# Antibody Fv variants against a DUF6265 domain-containing protein

The target is a DUF6265 domain-containing protein from Alteromonadales: MGGSMMGAFKLVVEDQVQFYEIETISQVNDTLMFRLKHFNKDLTGWEEKDKTVDFKLVKVTDNKVYFNGLTLERINDNEINIYVAIEQEGNTTEEKFNYKRVE

The starting Fv, numbered sequentially along each chain: VH: QVQLVQSGAEVKKPGSSVKVSCKASGGTSDYYSISWVRQAPGQGLEYLGEVFVRGGGANYNKKFKGRVTITADKSTSTAYMELSSLRSEDTAVYYCARIEFNYHHFIRYGIYWGQGTMVTVSS VL: DVVMTQSPLSLPVTLGQPASISCRSSQSLLTKNGLTYLNWFQQRPGQSPRRLIYKVSYRSSGVPDRFSGSGSGTDFTLKISRVEAEDVGVYYCMQDSIFRLTFGQGTKLEIK

Predicted complex (target, then binder):
Amino acid sequence: MGGSMMGAFKLVVEDQVQFYEIETISQVNDTLMFRLKHFNKDLTGWEEKDKTVDFKLVKVTDNKVYFNGLTLERINDNEINIYVAIEQEGNTTEEKFNYKRVE
Amino acid sequence: QVQLVQSGAEVKKPGSSVKVSCKASGGTSDYYSISWVRQAPGQGLEYLGEVFVRGGGANYNKKFKGRVTITADKSTSTAYMELSSLRSEDTAVYYCARIEFNYHHFIRYGIYWGQGTMVTVSS
Amino acid sequence: DVVMTQSPLSLPVTLGQPASISCRSSQSLLTKNGLTYLNWFQQRPGQSPRRLIYKVSYRSSGVPDRFSGSGSGTDFTLKISRVEAEDVGVYYCMQDSIFRLTFGQGTKLEIK
Repeated sequence: MGGSMMGAFKLVVEDQVQFYEIETISQVNDTLMFRLKHFNKDLTGWEEKDKTVDFKLVKVTDNKVYFNGLTLERINDNEINIYVAIEQEGNTTEEKFNYKRVE
Repeated sequence: QVQLVQSGAEVKKPGSSVKVSCKASGGTSDYYSISWVRQAPGQGLEYLGEVFVRGGGANYNKKFKGRVTITADKSTSTAYMELSSLRSEDTAVYYCARIEFNYHHFIRYGIYWGQGTMVTVSS
Repeated sequence: DVVMTQSPLSLPVTLGQPASISCRSSQSLLTKNGLTYLNWFQQRPGQSPRRLIYKVSYRSSGVPDRFSGSGSGTDFTLKISRVEAEDVGVYYCMQDSIFRLTFGQGTKLEIK
């Protein structure tokens, strides 16, 4: 699939975009890397030009890909879930985000 | 440990403006927002607005009708709240609060408060 | 805006006795991601608010286990199993599930 996957997310508050988040999953050497950046609605970036927020591969199973801090779950060819682990004061909770393929 | 240090107390005349600063330090990331909340004497807490420190985007409580401006300087980790056209009912303690986010989807999880800044509006 | 309603607004309690504070929201605080961002704060006289409880029932670090939170949807409760002299202050619920942050009116806890 072009050697990478791409995802996008936006936060909207009162009909105004607060920011965009762009994610990629790509092969780097012998492993996978999940990377993201954030942008204002005018596309000015939150991270420096050559910097990304990176999540390294931990483990792969038949239907899940584990990165350090998030997990992808394949539902079918057009749908995945991303689970984000949130650690807060010694407690861990998990938030699920459903992503659908866009052609 | 996260610390928020606000600028000192201010006495202002009606019709003037005040700008309160809030310097954040001691956190492990700069992915946070600064919210501003005030408390009039003997009253509860009232939200004014917030700013995302990295992106600079701000949201406001519409009840202040454009009188409030909230900004951030990422390089100094300092947020500012400016309230214009001051009235006697704007007399309050003004708090900043740091709200921490997870990098992915900016999920809110932590909150830390500044010490408060007393703003007195009197003629 | 989500309206947060606390009761009682004044709560005189005898030392060593339990206390309970109710908070009700004008709409459900359950997010589409399955979490509820309902918080409880304590404000001692002359001090900044201090978070006691987050996400309905999780105690913040350093908060005694005599404090507990419960509830779901629109109805939430803060309990203090045995009130101590240091618990005097005003207690606020606050929701962060729905923009914009909103607070209850506060409940003043006093030792009678």

Every structure and binding outcome here is a computed prediction, with no measured affinity behind it.

1. Light-chain Leu35→Phe/Tyr54→Phe leaves predicted binding about level with the starting design, which remains the parent, the best design so far. Phe35 touches target Glu94 as well as Glu95. Phe54 still lies against target Gln88 and Glu89 but, lacking a hydroxyl, loses the hydrogen bonds to Asn91 and the Gln88 backbone. Target Glu95 trades a hydrogen bond with light-chain Asn33 for a salt bridge with light-chain Lys55. These changes may be minor or may cancel.

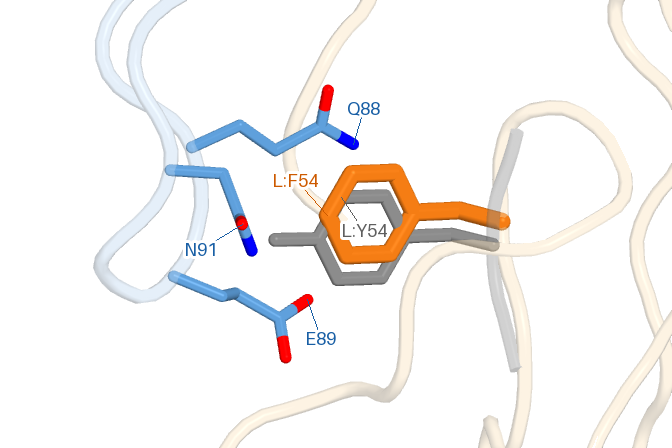
Light-chain Tyr54→Phe, with the old side chain gray, the new one orange, and target Gln88, Glu89 and Asn91 blue. These views use one predicted model apiece and draw its polar contacts as dashes; the description keeps to bonds found in a majority of the models.

2. Light-chain Arg59→Gln gives a comparable predicted binder, and the parent stays. Arginine only grazes target Glu89, and glutamine only grazes target Asn91, so there is probably little to lose or gain.

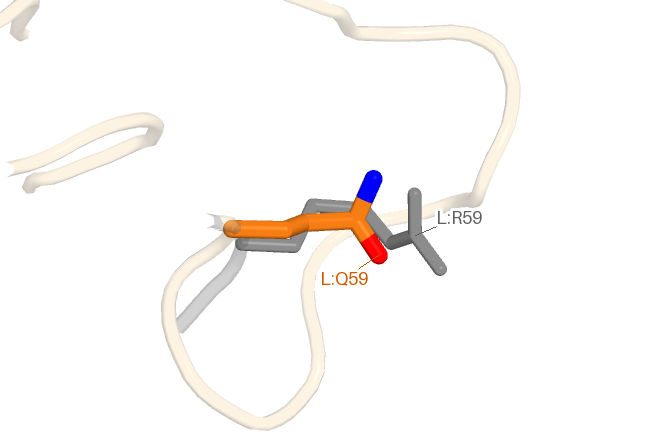
Light-chain Arg59→Gln, with no target residue near enough to draw.

3. Heavy-chain Phe52→Ile makes a better predicted binder and becomes the parent. Phenylalanine rests against target Gln18 and Trp46; isoleucine keeps Trp46 and meets Phe19 instead of Gln18. The smaller, branched side chain may fit these aromatic neighbors better. Elsewhere, target Glu14 gains a salt bridge with heavy-chain Lys62, although the like charge of light-chain Asp1 also comes close.

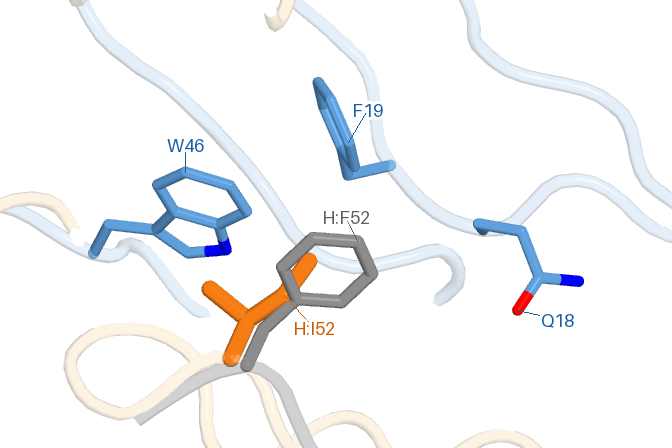
Heavy-chain Phe52→Ile with target Gln18, Phe19 and Trp46.

4. With light-chain Ser60→Ala, predicted binding is essentially unchanged, and the swap is dropped. Either residue merely brushes target Glu89, suggesting that the hydroxyl contributes little in this parent.

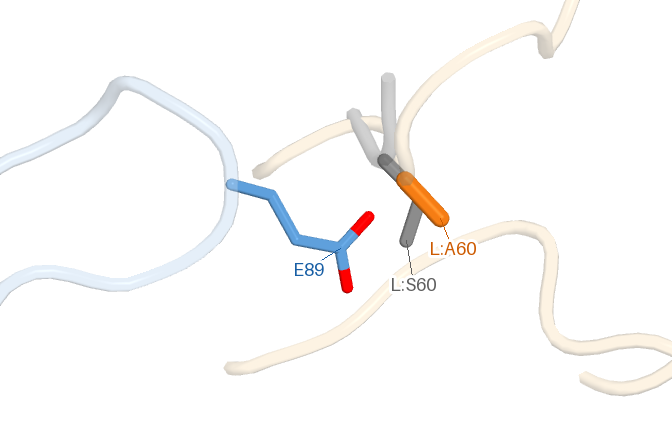
Light-chain Ser60→Ala beside target Glu89.

5. The candidate with heavy-chain Tyr103→Pro is a better predicted binder and replaces the parent. Proline gives up tyrosine's contacts with target Leu36 and Phe55 but keeps Val53 and the backbone hydrogen bond to His38. Next door, heavy-chain His104 gains a hydrogen bond to target Glu23. Proline restricts backbone rotation, so it may hold the CDR-H3 loop in a shape that suits the target.

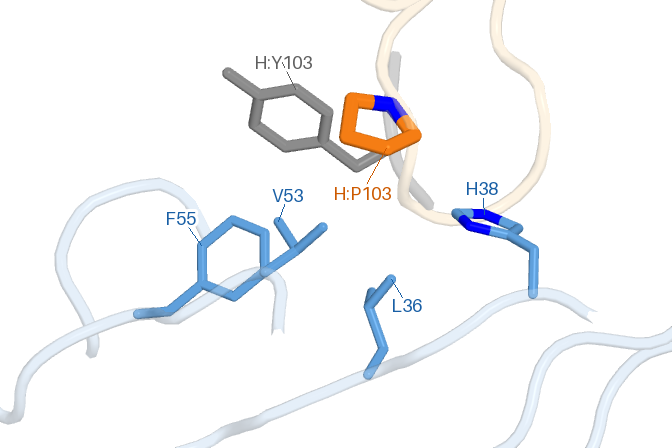
Heavy-chain Tyr103→Pro with target Leu36, His38, Val53 and Phe55.

6. Light-chain Tyr58→Met yields neither a better nor a poorer predicted binder, so the parent stands. Tyrosine covers target Asn91 and Thr93, whereas methionine reaches only Asn91. An aromatic ring over these polar residues appears dispensable.

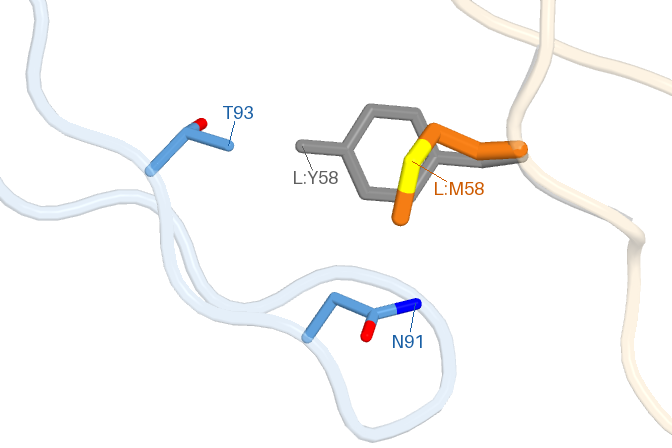
Light-chain Tyr58→Met beside target Asn91 and Thr93.

7. Heavy-chain Gly55→Ala/light-chain Leu35→Asn roughly matches the parent in predicted binding and is not kept. Ala55 preserves the backbone hydrogen bond to target Asn40 and adds contact with Trp46. Asn35 hydrogen-bonds to target Glu95, which leucine simply leans against. Polar groups must shed water to pair up, which may explain why a new hydrogen bond brings no evident benefit.

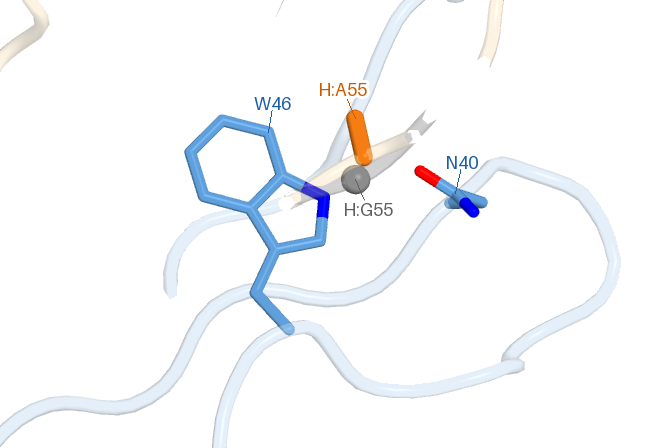
Heavy-chain Gly55→Ala with target Asn40 and Trp46.

8. Heavy-chain Tyr31→Leu/light-chain Tyr58→Phe makes a far poorer predicted binder, and the parent stays. Tyr31 lies against target Trp46 and Val53 and hydrogen-bonds to Glu47; leucine scarcely reaches Trp46. Heavy-chain Ile52, Lys62 and Phe101 also lose their respective contacts with target Phe19, Glu14 and Trp46, though heavy-chain Phe106 picks up Trp46. Because Phe58 retains target Asn91 and Thr93, and methionine is tolerated there, the Tyr31 swap is the likelier cause, although it is not tested alone.

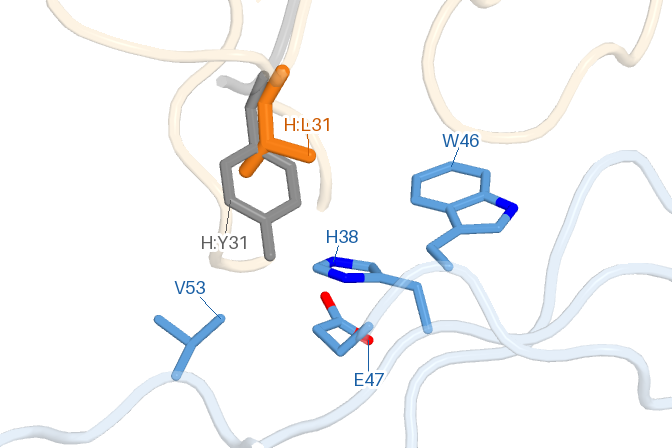
Heavy-chain Tyr31→Leu with target His38, Trp46, Glu47 and Val53.

9. After heavy-chain Tyr109→His, predicted binding is about the same, and the parent is retained. Both rings sit against target Ile86 and Gln88, and the backbone hydrogen bond to Gln88 persists. The smaller ring seems sufficient for the job.

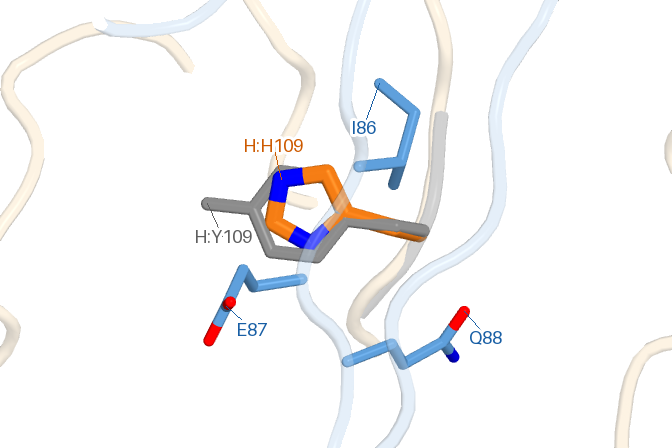
Heavy-chain Tyr109→His beside target Ile86, Glu87 and Gln88.

10. Heavy-chain Arg54→Ile/Gly110→Tyr produces a similar predicted binder and is set aside. Ile54 keeps contact with target Trp46 but loses arginine's hydrogen bond to its backbone. Where glycine hardly meets target Gln88, Tyr110 lies along Gln88 and Glu89 and hydrogen-bonds to the Glu89 backbone. Light-chain Tyr37 also settles against target Glu95. The gains may offset the loss, or neither may matter much.

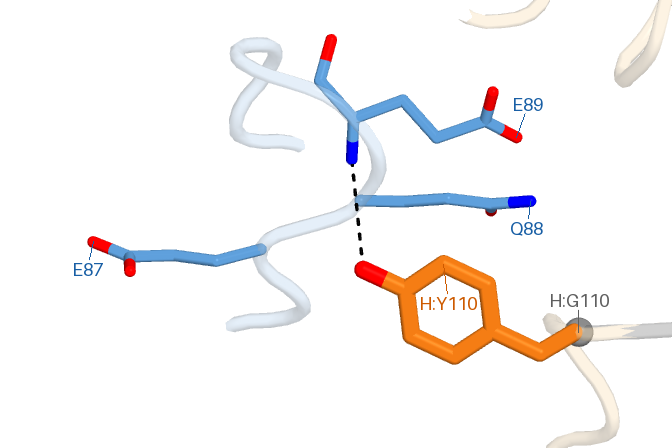
Heavy-chain Gly110→Tyr with target Glu87, Gln88 and Glu89.

11. The candidate with heavy-chain Pro103→Tyr/light-chain Tyr54→Trp is a poorer predicted binder, so the parent holds. Tyr103 regains target Phe55, but heavy-chain His104 loses its hydrogen bond to target Glu23, and heavy-chain Tyr31 leaves target Val53. Trp54 touches target Gln88, Glu89 and Asn91 without tyrosine's hydrogen bonds. Undoing the swap from candidate 5 plausibly explains the decline, leaving tryptophan's own effect uncertain.

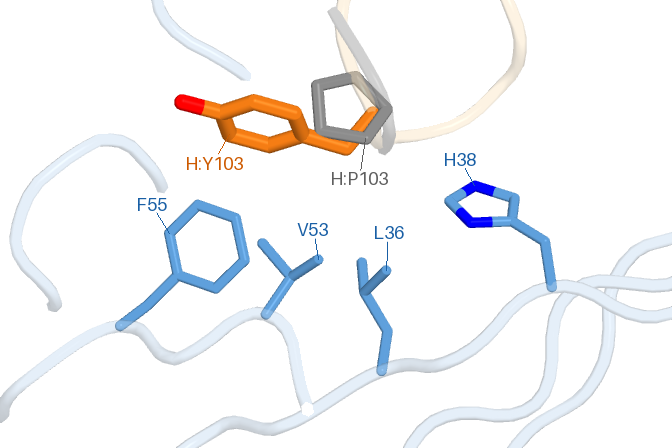
Heavy-chain Pro103→Tyr with target Leu36, His38, Val53 and Phe55.

12. Heavy-chain His104→Arg gives a poorer predicted binder and is not carried forward. Histidine hydrogen-bonds to target Glu23 and sits among Phe34, Leu36 and Val84. Arginine keeps those hydrophobic neighbors, reaches target Leu70, forms salt bridges with Glu21 and Glu23, and hydrogen-bonds to Tyr99. Heavy-chain Lys74 also gains a hydrogen bond to the target Trp46 backbone. These contacts do not explain the result; burying a charge in a largely hydrophobic pocket may cost more than the salt bridges repay.

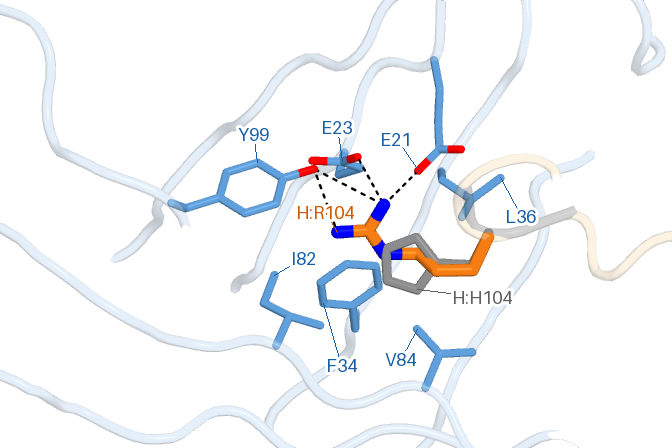
Heavy-chain His104→Arg among target Glu21, Glu23, Phe34, Leu36, Ile82, Val84 and Tyr99.

13. With heavy-chain Gly57→Ile/His104→Phe, the Fv is a better predicted binder and becomes the parent. Glycine has no lasting target contact, whereas Ile57 meets target Gln18, Phe19 and Asn40. Phe104 keeps target Phe34, Leu36 and Val84 and adds Leu70, Ile82, Phe97 and Tyr99. It touches target Glu23 without histidine's hydrogen bond, which heavy-chain His105 now supplies. Heavy-chain Tyr31 and light-chain Tyr37 also move against target His38 and Glu95, respectively. A nonpolar ring plausibly suits the pocket better than histidine or arginine, but either swap could drive the improvement.

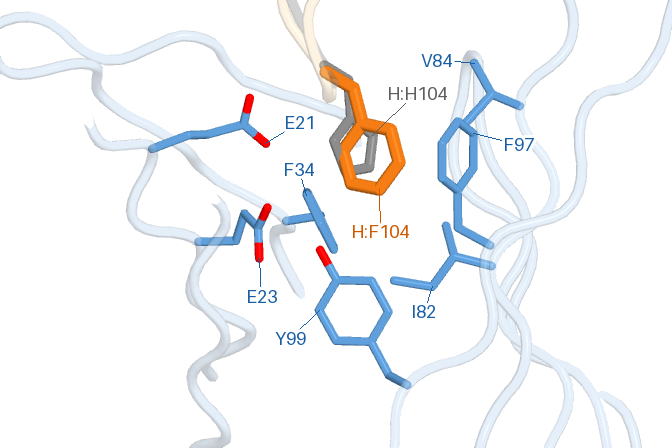
Heavy-chain His104→Phe among target Glu21, Glu23, Phe34, Ile82, Val84, Phe97 and Tyr99.

14. Light-chain Leu35→Asp/Ile98→Pro yields a better predicted binder, and both swaps pass into the parent. Ile98 makes no consistent contact, but Pro98 rests on target Leu11. Neighboring light-chain Phe99 shifts from target Val13 to Leu11 and Gln18, heavy-chain Ile57 trades target Gln18 for Trp46, and light-chain Lys55 loses its hydrogen bond to target Thr93. Asp35 touches target Glu95 as leucine does, but brings like charges together, which is normally unfavorable. A reshaped CDR-L3 loop is thus the more plausible benefit, though neither swap is isolated.

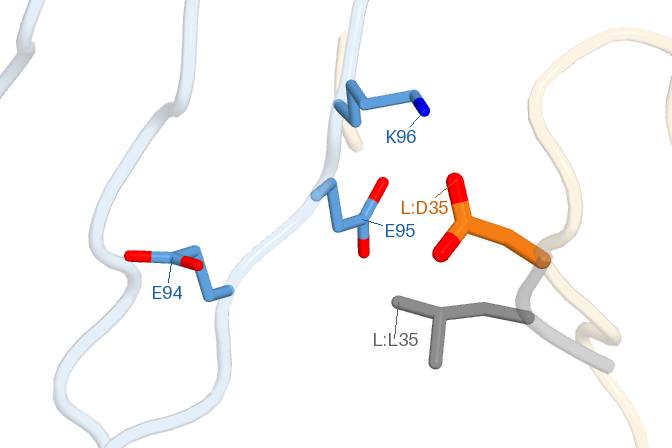
Light-chain Leu35→Asp beside target Glu94, Glu95 and Lys96.

15. Heavy-chain His105→Ser/Ile107→Val results in a poorer predicted binder, leaving the parent in place. His105 nestles among target Phe9, Phe97 and Tyr99, hydrogen-bonds to Tyr99 and makes a backbone hydrogen bond to Glu21; serine keeps only the Phe97 contact. Val107 retains target Ile86 and Phe97 but exchanges Val84 for Glu95. Heavy-chain Phe104 loses target Phe97, while the light chain loosens around target Glu95 and gains contact at Val13 and Glu14. The smaller side chains probably underfill this hydrophobic surface, though their effects cannot be separated.

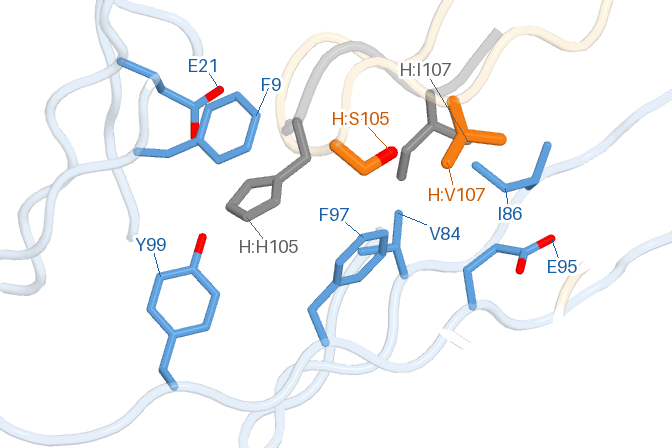
Heavy-chain His105→Ser/Ile107→Val with target Phe9, Glu21, Val84, Ile86, Glu95, Phe97 and Tyr99.

The best design overall is candidate 14: VH: QVQLVQSGAEVKKPGSSVKVSCKASGGTSDYYSISWVRQAPGQGLEYLGEVIVRGGIANYNKKFKGRVTITADKSTSTAYMELSSLRSEDTAVYYCARIEFNPFHFIRYGIYWGQGTMVTVSS VL: DVVMTQSPLSLPVTLGQPASISCRSSQSLLTKNGDTYLNWFQQRPGQSPRRLIYKVSYRSSGVPDRFSGSGSGTDFTLKISRVEAEDVGVYYCMQDSPFRLTFGQGTKLEIK

It carries heavy-chain Phe52→Ile/Gly57→Ile/Tyr103→Pro/His104→Phe and light-chain Leu35→Asp/Ile98→Pro. It is a far better predicted binder than the start, and its interface is modelled with confidence.

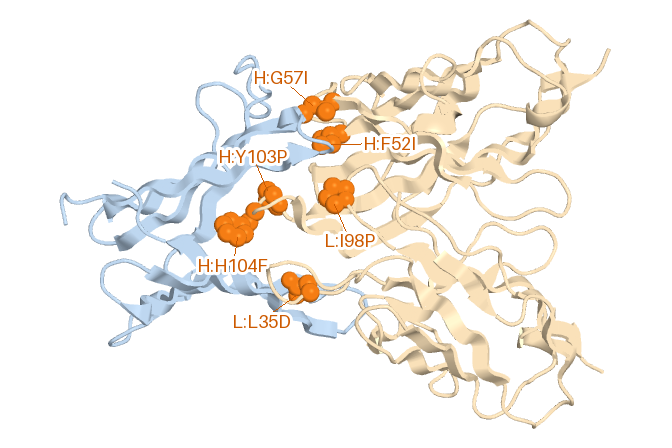
The final complex, with the target pale blue, the binder pale orange and side chains that differ from the start as orange spheres.

The predictions favor a heavy-chain CDR-H3 that fills the hydrophobic face of the target's strands. That means proline at 103, probably for loop shape, and apparently a nonpolar aromatic at 104, facing target Phe34, Leu36, Leu70 and Val84. Heavy-chain His105 and Ile107 are best kept for the adjoining surface around target Phe97.

Around target Phe19 and Trp46, the favored heavy-chain residues are isoleucine at 52, possibly isoleucine at 57, and tyrosine at 31, which also hydrogen-bonds to target Glu47. Light-chain Pro98 against target Leu11 looks useful, with evidence only alongside Asp35. Light-chain positions 35 and 58–60 and heavy-chain 109, near the target's more polar stretch from Gln88 to Glu95, appear tolerant of change.

The predictions argue against arginine at heavy-chain 104, against shrinking heavy-chain 105 and 107 together, and probably against removing heavy-chain Tyr31. On this target, they seem to reward hydrophobic fit and loop shape more reliably than extra hydrogen bonds or salt bridges.